# Nanobody substitutions against phosphopantetheine adenylyltransferase

The surface covered by the binder was made up of several helices, short stretches of strand and neighbouring loops, with a mixture of charged, polar and hydrophobic side chains. It belonged to phosphopantetheine adenylyltransferase from Bacteroidales, an enzyme of coenzyme A biosynthesis. All structures and binding effects described here were computed, and none was measured.

Target sequence: MTQVSTNKRTALFPGTFNPFTAGHADIARRGLAIFDELIIGVGINASKPKADAEAVLEPIRRLFAGEPRIRVEAYSGLTVDAARQFGATALLRGVRSAKDYDYERDMADINHQLSGIESVILFSKPELGAISSSVVRELQAYGVDTSAFLPK

Starting nanobody (VHH, 123 residues): QVQLQESGGGLVQAGSSLRLACAATGSDFVFDNFGWYRQAPGKQRGMVAIILPVGLAFYADSVKGRFTISRDNAKNTVYLQMNSLKPEDTATYYCHAELNPGRGNDDLEENYWGQGTQVTVSS

In silico complex, binder last:
């Protein structure tokens, strides 16, 4: 019989988030219905300048400044090591398609084998899952207004 | 393994229309995004149009109102209807497709480009 836990349940929501989109914000906010705390982990290449990492982190921190249950952190290396370092006991991810599911299932199996950490998957809402960070960046490069795809 | 094949280019008179098609093969998955880009000699490759899986489309200012992007997800094919062609539209047109299996992780993007099809608009 599973013991009822009184410990806080903390999840790591990892990604590159360049930029963090309305779809990512939806997953993060819905994650707080499941977990007591959420860490939005921005994965970075250790060779990147620190200023580049702050350009990704700062908008996310500003977005969630009024939400004490959400921390925003940069990390490098294995995601499961970052989860352990940050005190997360689960990984949170979103999927919108069968291809996403196949990828996330494989990664969840690998991460579990490496660490014992479980992954929790939320299904993206169709209207919020249509746009990627790369499309947002491309549209911005051509002066297209992308405010509808960024979080509010 | 994944290949994009453009077709429909050619030499036409100003004011004419052309329809470009790009068929994606080698994947059983519907691509996330399709786009058309163009590059004239001596210029940088530039965005012409992008279409999302749900059919929402975006256009460069220079083609808005004249060009229409569309997609057939069952055939993994994207189209560009080009009306009221101008000499300034002369370029090599490239099809682009994106798969992103790790949503929120840009390092996992798969980007595919076609070989290009020439469009030449004479005055």
């Amino acid at each position: 019989m599973t013991q009822v836990s009184t410990n806080k349940r903390t999840a790591l929501f990892p990604g590159t988030f360049n930029p963090f989109t309305a779809g990512h914000a939806d997953i993060a906010r819905r994650g707080l219905a499941i977990f007591d705390e959420l860490i939005i982990g921005v994965g970075i290449n250790a060779s990147k300048p620190k200023a580049d990492a702050e350009a990704v982190l700062e908008p996310i921190r500003r977005l969630f400044a009024g939400e004490p249950r959400i921390r925003v952190e940069a990390y490098s290396g294995l995601t499961v090591d970052a989860a352990r370092q940050f005190g997360a006991t689960a990984l949170l991810r979103g999927v919108r398609s069968a291809k996403d599911y196949d990828y996330e299932r494989d990664m969840a199996d690998i991460n579990h084998q490496l660490s014992g950490i479980e992954s929790v998957i939320l299904f993206s809402k169709p209207e919020l899952g249509a746009i990627s960070s790369s499309v947002v960046r491309e549209l911005q490069a051509y002066g297209v207004d992308t405010s509808a795809f960024l979080p509010k | 393994q994944v290949q994009l094949q453009e077709s429909g280019g050619g030499l036409v008179q100003a004011g004419s229309s052309l329809r470009l098609a790009c068929a994606a093969t080698g994947s059983d998955f519907v691509f996330d995004n399709f786009g058309w880009y163009r590059q004239a000699p001596g210029k940088q490759r530039g965005m012409v149009a992008i279409i999302l899986p749900v059919g929402l489309a975006f256009y460069a200012d220079s083609v808005k109102g004249r060009f229409t992007i569309s997609r057939d997800n069952a055939k993994n094919t994207v189209y560009l209807q080009m009306n009221s062609l101008k000499p300034e539209d002369t370029a090599t047109y490239y099809c682009h497709a994106e798969l992103n299996p790790g949503r929120g992780n840009d390092d996992l993007e798969e980007n595919y480009w076609g070989q290009g099809t020439q469009v030449t608009v004479s005055s």

Residues were numbered sequentially along each chain, without an antibody numbering scheme. Each trial was made on, and compared with, the best design up to that point, called the parent.

Trial 1. Ile50Leu moved the branch point of a hydrophobic side chain in the binder's CDR2. The starting design could not be placed reliably on the target, so the partners of Ile50 were unknown. The predicted change in binding was a decrease. The variant had no dependable placement either, which left the result unexplained, and Ile50 stayed.

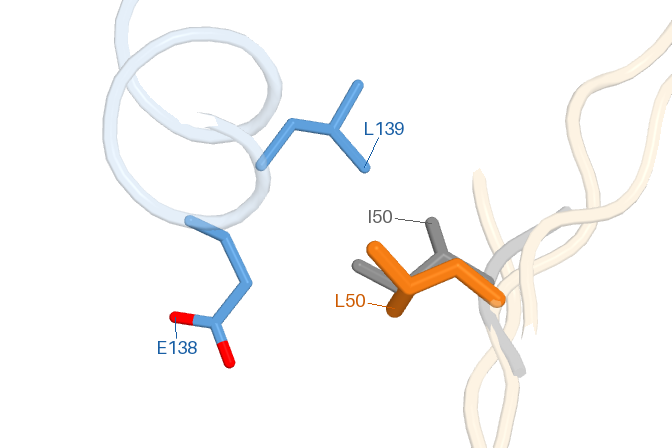
Ile50Leu with target Glu138 and Leu139, showing the old side chain in gray, the new one in orange and the target's residues in blue. The close-ups each come from a single predicted structure, whose polar contacts are dashed; only those that persist from model to model count as bonds in the text.

Trial 2. Gly104Ala added a methyl group at a CDR3 position with no established contacts. As a variant of the parent, it was predicted to be a weaker binder, and it was dropped. Its position on the target was uncertain. Glycine allows backbone conformations that other residues disfavor, and the loop may have needed that freedom.

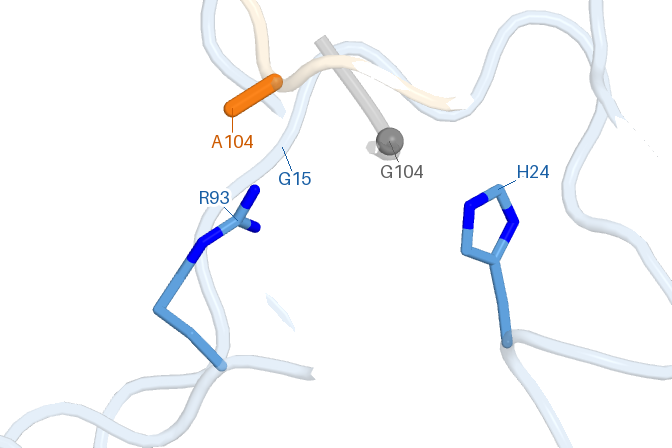
Gly104Ala with target Gly15, His24 and Arg93.

Trial 3. Gly104Ser put a small polar side chain on the same glycine, whose partners were unknown. The expectation from modelling was that it weakened binding. No contacts could be assigned to the serine, and Gly104 was kept. Since a polar and a nonpolar replacement both lost, even a small side chain may have been unwelcome here.

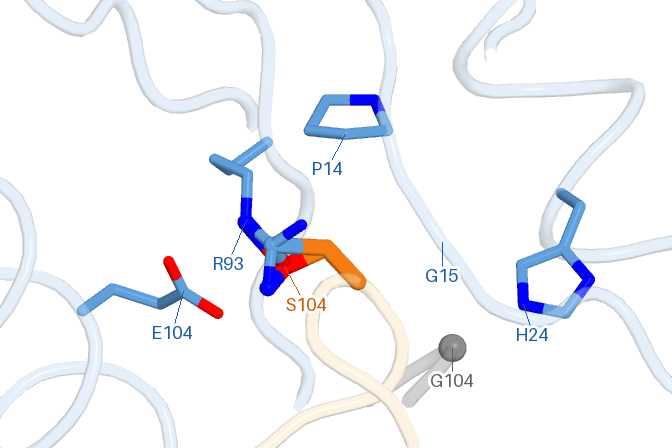
Gly104Ser with target Pro14, Gly15, His24, Arg93 and Glu104.

Trial 4. Ile50Val shortened the CDR2 isoleucine, still without defined contacts, by one carbon. Assessed against the target, the variant was computed to bind less strongly than the parent. It did not settle into a reliable pose, and Ile50 was retained. Leucine had kept the size and valine the beta branch, so the position perhaps needed both.

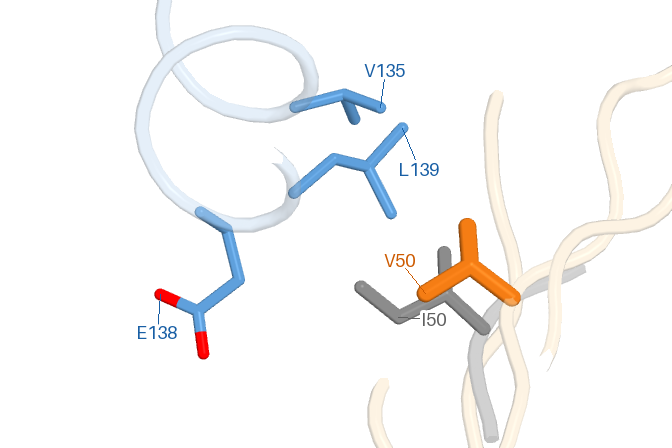
Ile50Val with target Val135, Glu138 and Leu139.

Trial 5. Asn33Ile exchanged a polar CDR1 amide, whose target neighbours were undetermined, for a branched hydrocarbon. The variant was expected to show weaker binding than the parent and was set aside. Its modelled complex was too uncertain to supply a reason.

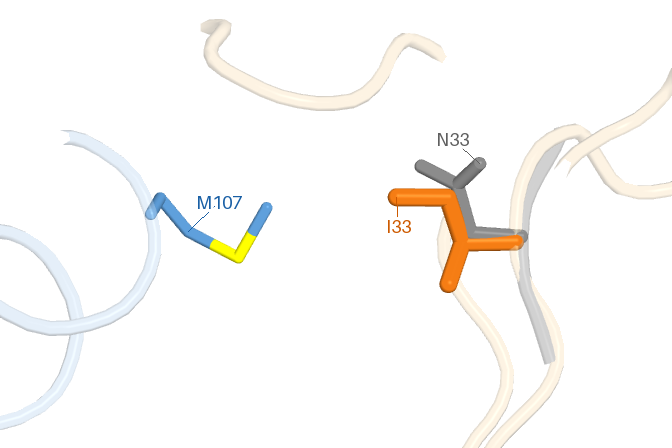
Asn33Ile with target Met107, the old binder laid onto the new pose.

Trial 6. Leu108Phe introduced an aromatic ring in CDR3, in place of a leucine with no assignable partners. The computed effect on binding was a decrease, so Leu108 remained. The ring's contacts were equally unclear. A larger, flatter side chain may have fitted less well.

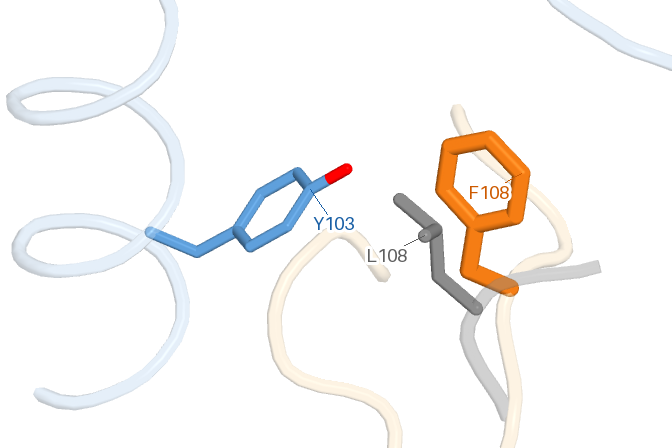
Leu108Phe with target Tyr103.

Trial 7. Asp106Gly removed a negatively charged CDR3 side chain whose contacts could not be read from the parent. The variant was modelled as a weaker binder of the target and was discarded. It also lacked a trustworthy pose. Losing the carboxylate or loosening the loop could each have been responsible.

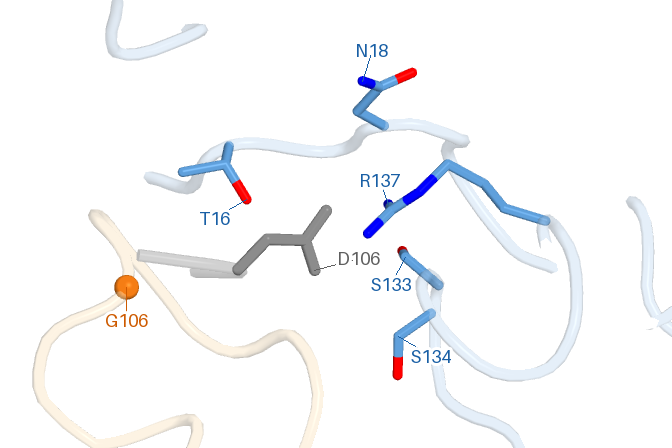
Asp106Gly with target Thr16, Asn18, Ser133, Ser134 and Arg137.

Trial 8. Leu56Phe enlarged a hydrophobic CDR2 residue that had no known target partner. The prediction was that this weakened binding, and the parent was unchanged. With the variant's placement also in doubt, contacts offered no explanation.

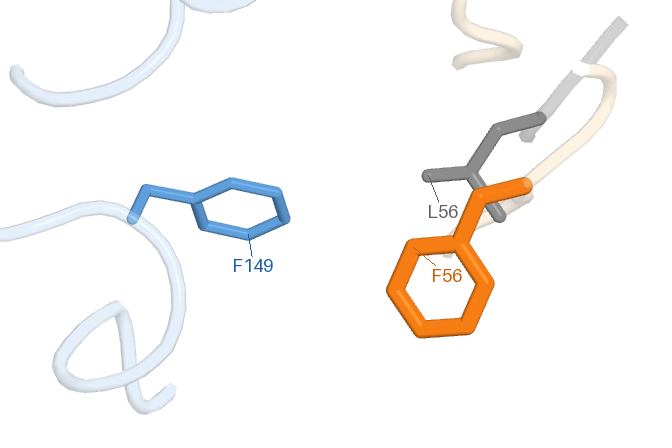
Leu56Phe with target Phe149.

Trial 9. Ile50Thr in CDR2 was combined with Gly102Tyr, Leu108Ile and Glu109Asp in CDR3. None of the old residues had dependable contacts. When binding was assessed, the variant was predicted to bind less strongly than the parent, and all four substitutions were dropped. Its pose was unresolved, and the loss could not be traced to one change, although both earlier replacements of Ile50 had also lost.

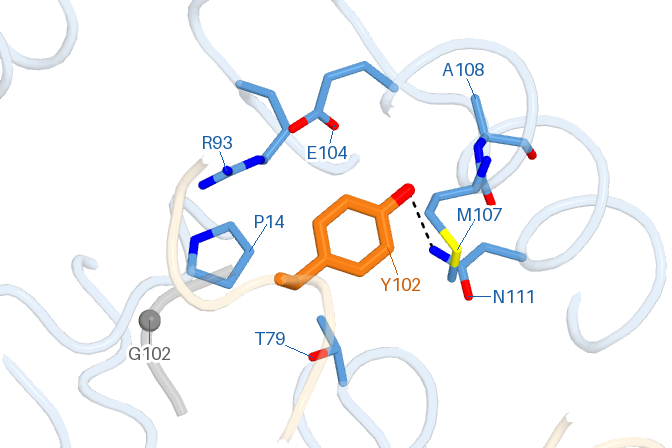
Gly102Tyr with target residues including Arg93, Glu104 and Met107, the old binder laid onto the new pose.

Trial 10. Arg103Met replaced a positively charged CDR3 residue, whose partners were undetermined, with a flexible nonpolar one. The variant was expected to show stronger binding than the parent, and it became the new parent. The binder now had a well-defined place on the target. Met103 lay against target Gly23, His24, Ile27, Gly94 and Arg96, and its backbone formed a hydrogen bond to target Arg93. Methionine probably suited a pocket lined partly by glycines and an isoleucine, whereas arginine would have brought a positive charge close to two target arginines.

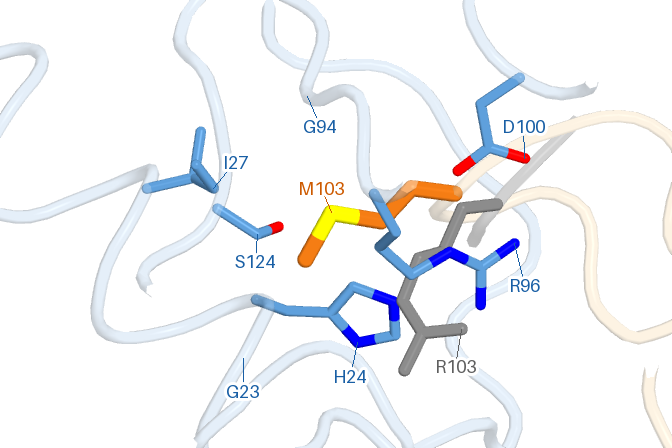
Arg103Met with target residues including Gly23, His24, Ile27, Gly94 and Arg96.

Trial 11. Glu109Leu put a hydrophobic side chain in place of a CDR3 glutamate that rested against target Ser134 and formed a salt bridge with target Arg137. The modelled change in binding was a decrease, and Glu109 was kept. The variant could no longer be placed reliably. Leucine cannot pair with the charge of an arginine, so the result suggested that the salt bridge helped hold the loop on the target.

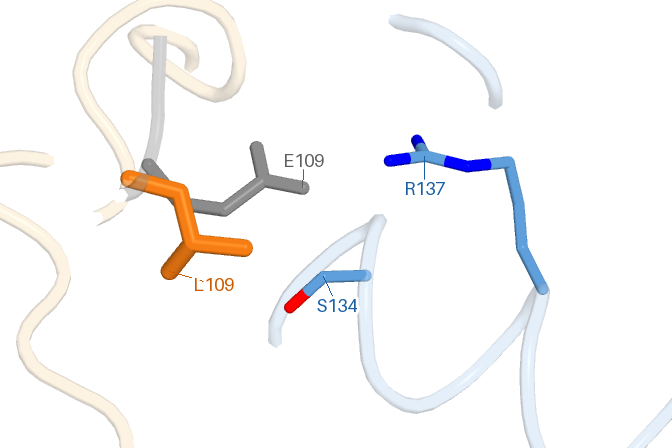
Glu109Leu with target Ser134 and Arg137.

Trial 12. Gly102Ser added a hydroxyl-bearing side chain to a CDR3 glycine that only grazed target Arg93, Arg96, Lys99, Asp100, Tyr103 and Glu104. Relative to the parent, the variant was predicted to be a stronger binder, and the substitution was carried forward. Ser102 formed hydrogen bonds to target Arg93 and Glu104 and sat against target Tyr103. Nearby, the backbone of binder Asn100 gained a hydrogen bond to target Arg96. Binder Asp106 shifted its packing and a hydrogen bond from target Ser133 to Thr16, while binder Asp107 lost its salt bridge with target Arg137. The small hydroxyl likely turned loose proximity into specific polar bonds, though the other rearrangements may have contributed.

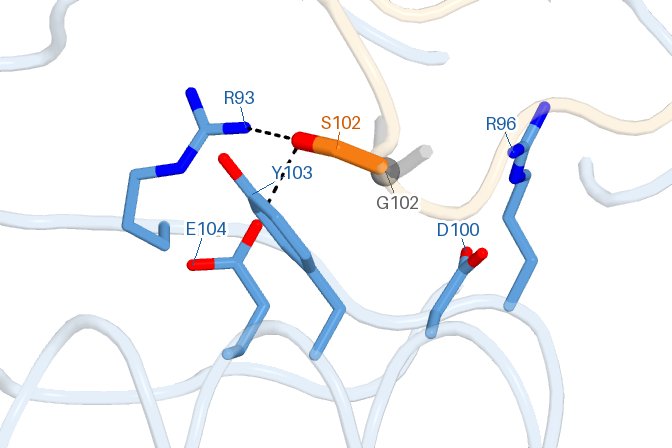
Gly102Ser with target Arg93, Arg96, Asp100, Tyr103 and Glu104.

Trial 13. Val30Leu lengthened a CDR1 side chain that lightly brushed target Lys99. The expectation from the computation was that it weakened binding, so the parent kept Val30. Leu30 made no consistent contact with the target. So faint a lost contact explained little, and the beta branch of valine may instead have helped shape CDR1.

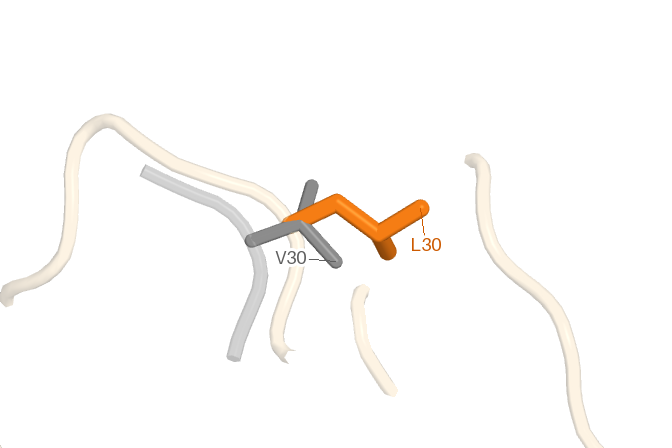
Val30Leu, with no target residue close enough to be drawn.

Trial 14. Pro101Tyr exchanged a rigid CDR3 proline, which lay against target Lys99 and Tyr103, for a large aromatic residue. On assessment, the variant was computed to bind the target more strongly than the parent, which it replaced. Tyr101 kept the contact with Lys99 but not the one with Tyr103, and the backbone of binder Asn100 lost its hydrogen bond to target Arg96. The contacts therefore did not account for the gain.

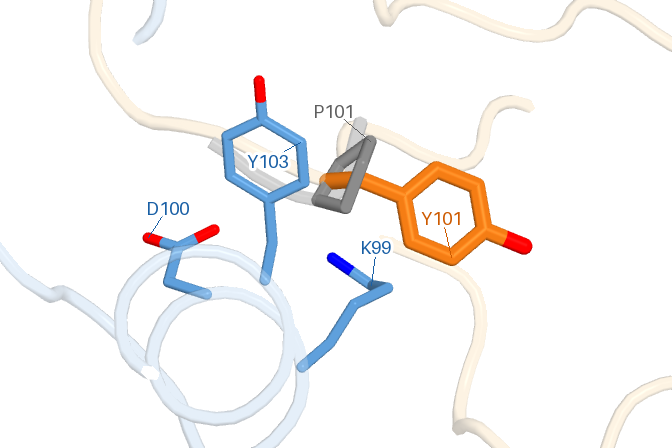
Pro101Tyr with target Lys99, Asp100 and Tyr103.

Trial 15. Phe29Tyr and Val30Ile in CDR1 were made together with Leu56Arg and Ala57Ser in CDR2. Phe29 had rested on target Lys99, Val30 had just reached the same lysine, Leu56 had skimmed target Phe149, and Ala57 had no persistent partner. The variant was expected to show stronger binding than the parent, and all four substitutions were kept. Tyr29 stayed against Lys99 and added a hydrogen bond to target Asp102, while Arg56 made fuller contact with Phe149. Ile30 remained marginal, and Ser57 found no regular partner. The backbone of binder Ser102 also gained a hydrogen bond to target Asp100. The tyrosine hydroxyl and a possible cation–π interaction between arginine and the phenyl ring were plausible contributors, but no substitution was tested alone.

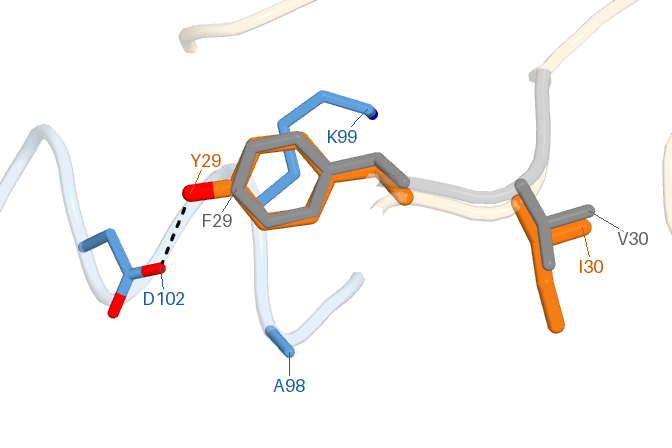
Phe29Tyr and Val30Ile with target Ala98, Lys99 and Asp102.

The best design overall came from trial 15 and carried Phe29Tyr, Val30Ile, Leu56Arg, Ala57Ser, Pro101Tyr, Gly102Ser and Arg103Met. Its predicted binding was far better than that of the starting design, and its interface was modelled with confidence.

Final sequence: QVQLQESGGGLVQAGSSLRLACAATGSDYIFDNFGWYRQAPGKQRGMVAIILPVGRSFYADSVKGRFTISRDNAKNTVYLQMNSLKPEDTATYYCHAELNYSMGNDDLEENYWGQGTQVTVSS

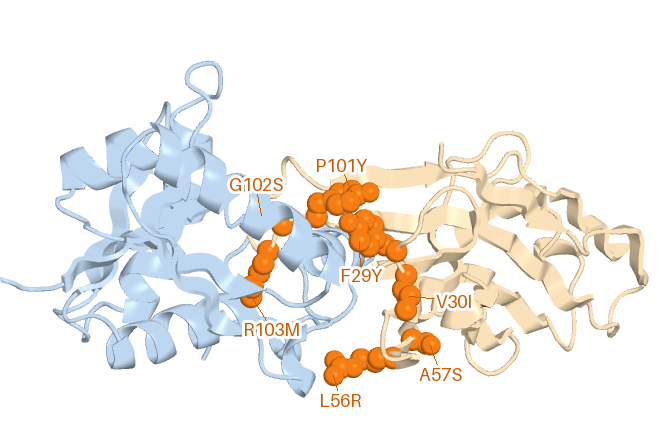
The whole final complex, with the target in pale blue, the binder in pale orange and the side chains that differ from the start as orange spheres.

The predictions favored a binder anchored through CDR3, with a flexible nonpolar methionine at 103 and a small hydrogen-bonding serine at 102. They favored glycine at 104, whose backbone in the final complex bonded to target Thr16, Phe17 and His24. Acidic residues were preferred at 106 and 109, both pairing with target Arg137, and Asp106 also bonded to target Thr16 and Asn18. Binder Leu108 covered target Tyr103, and tyrosine was preferred to proline at 101.

Around that loop, binder Tyr29 and Asp32 met target Lys99 through packing and a salt bridge respectively. Binder Asn33 lay against target Val135, Ile50 against target Glu138, and Arg56 and Phe58 against target Phe149. The binder's framework residues Tyr37 and Met47 covered target Tyr142, although they, like Asp32 and Phe58, were never varied.

The predictions disfavored arginine at 103 and leucine at 30 or 109. They also went against adding a side chain at 104, removing the one at 106, replacing Ile50, and placing isoleucine at 33 or phenylalanine at 56 or 108. This second group was tested only before the binder had a reliable pose, so the structural reasons for those losses remained tentative.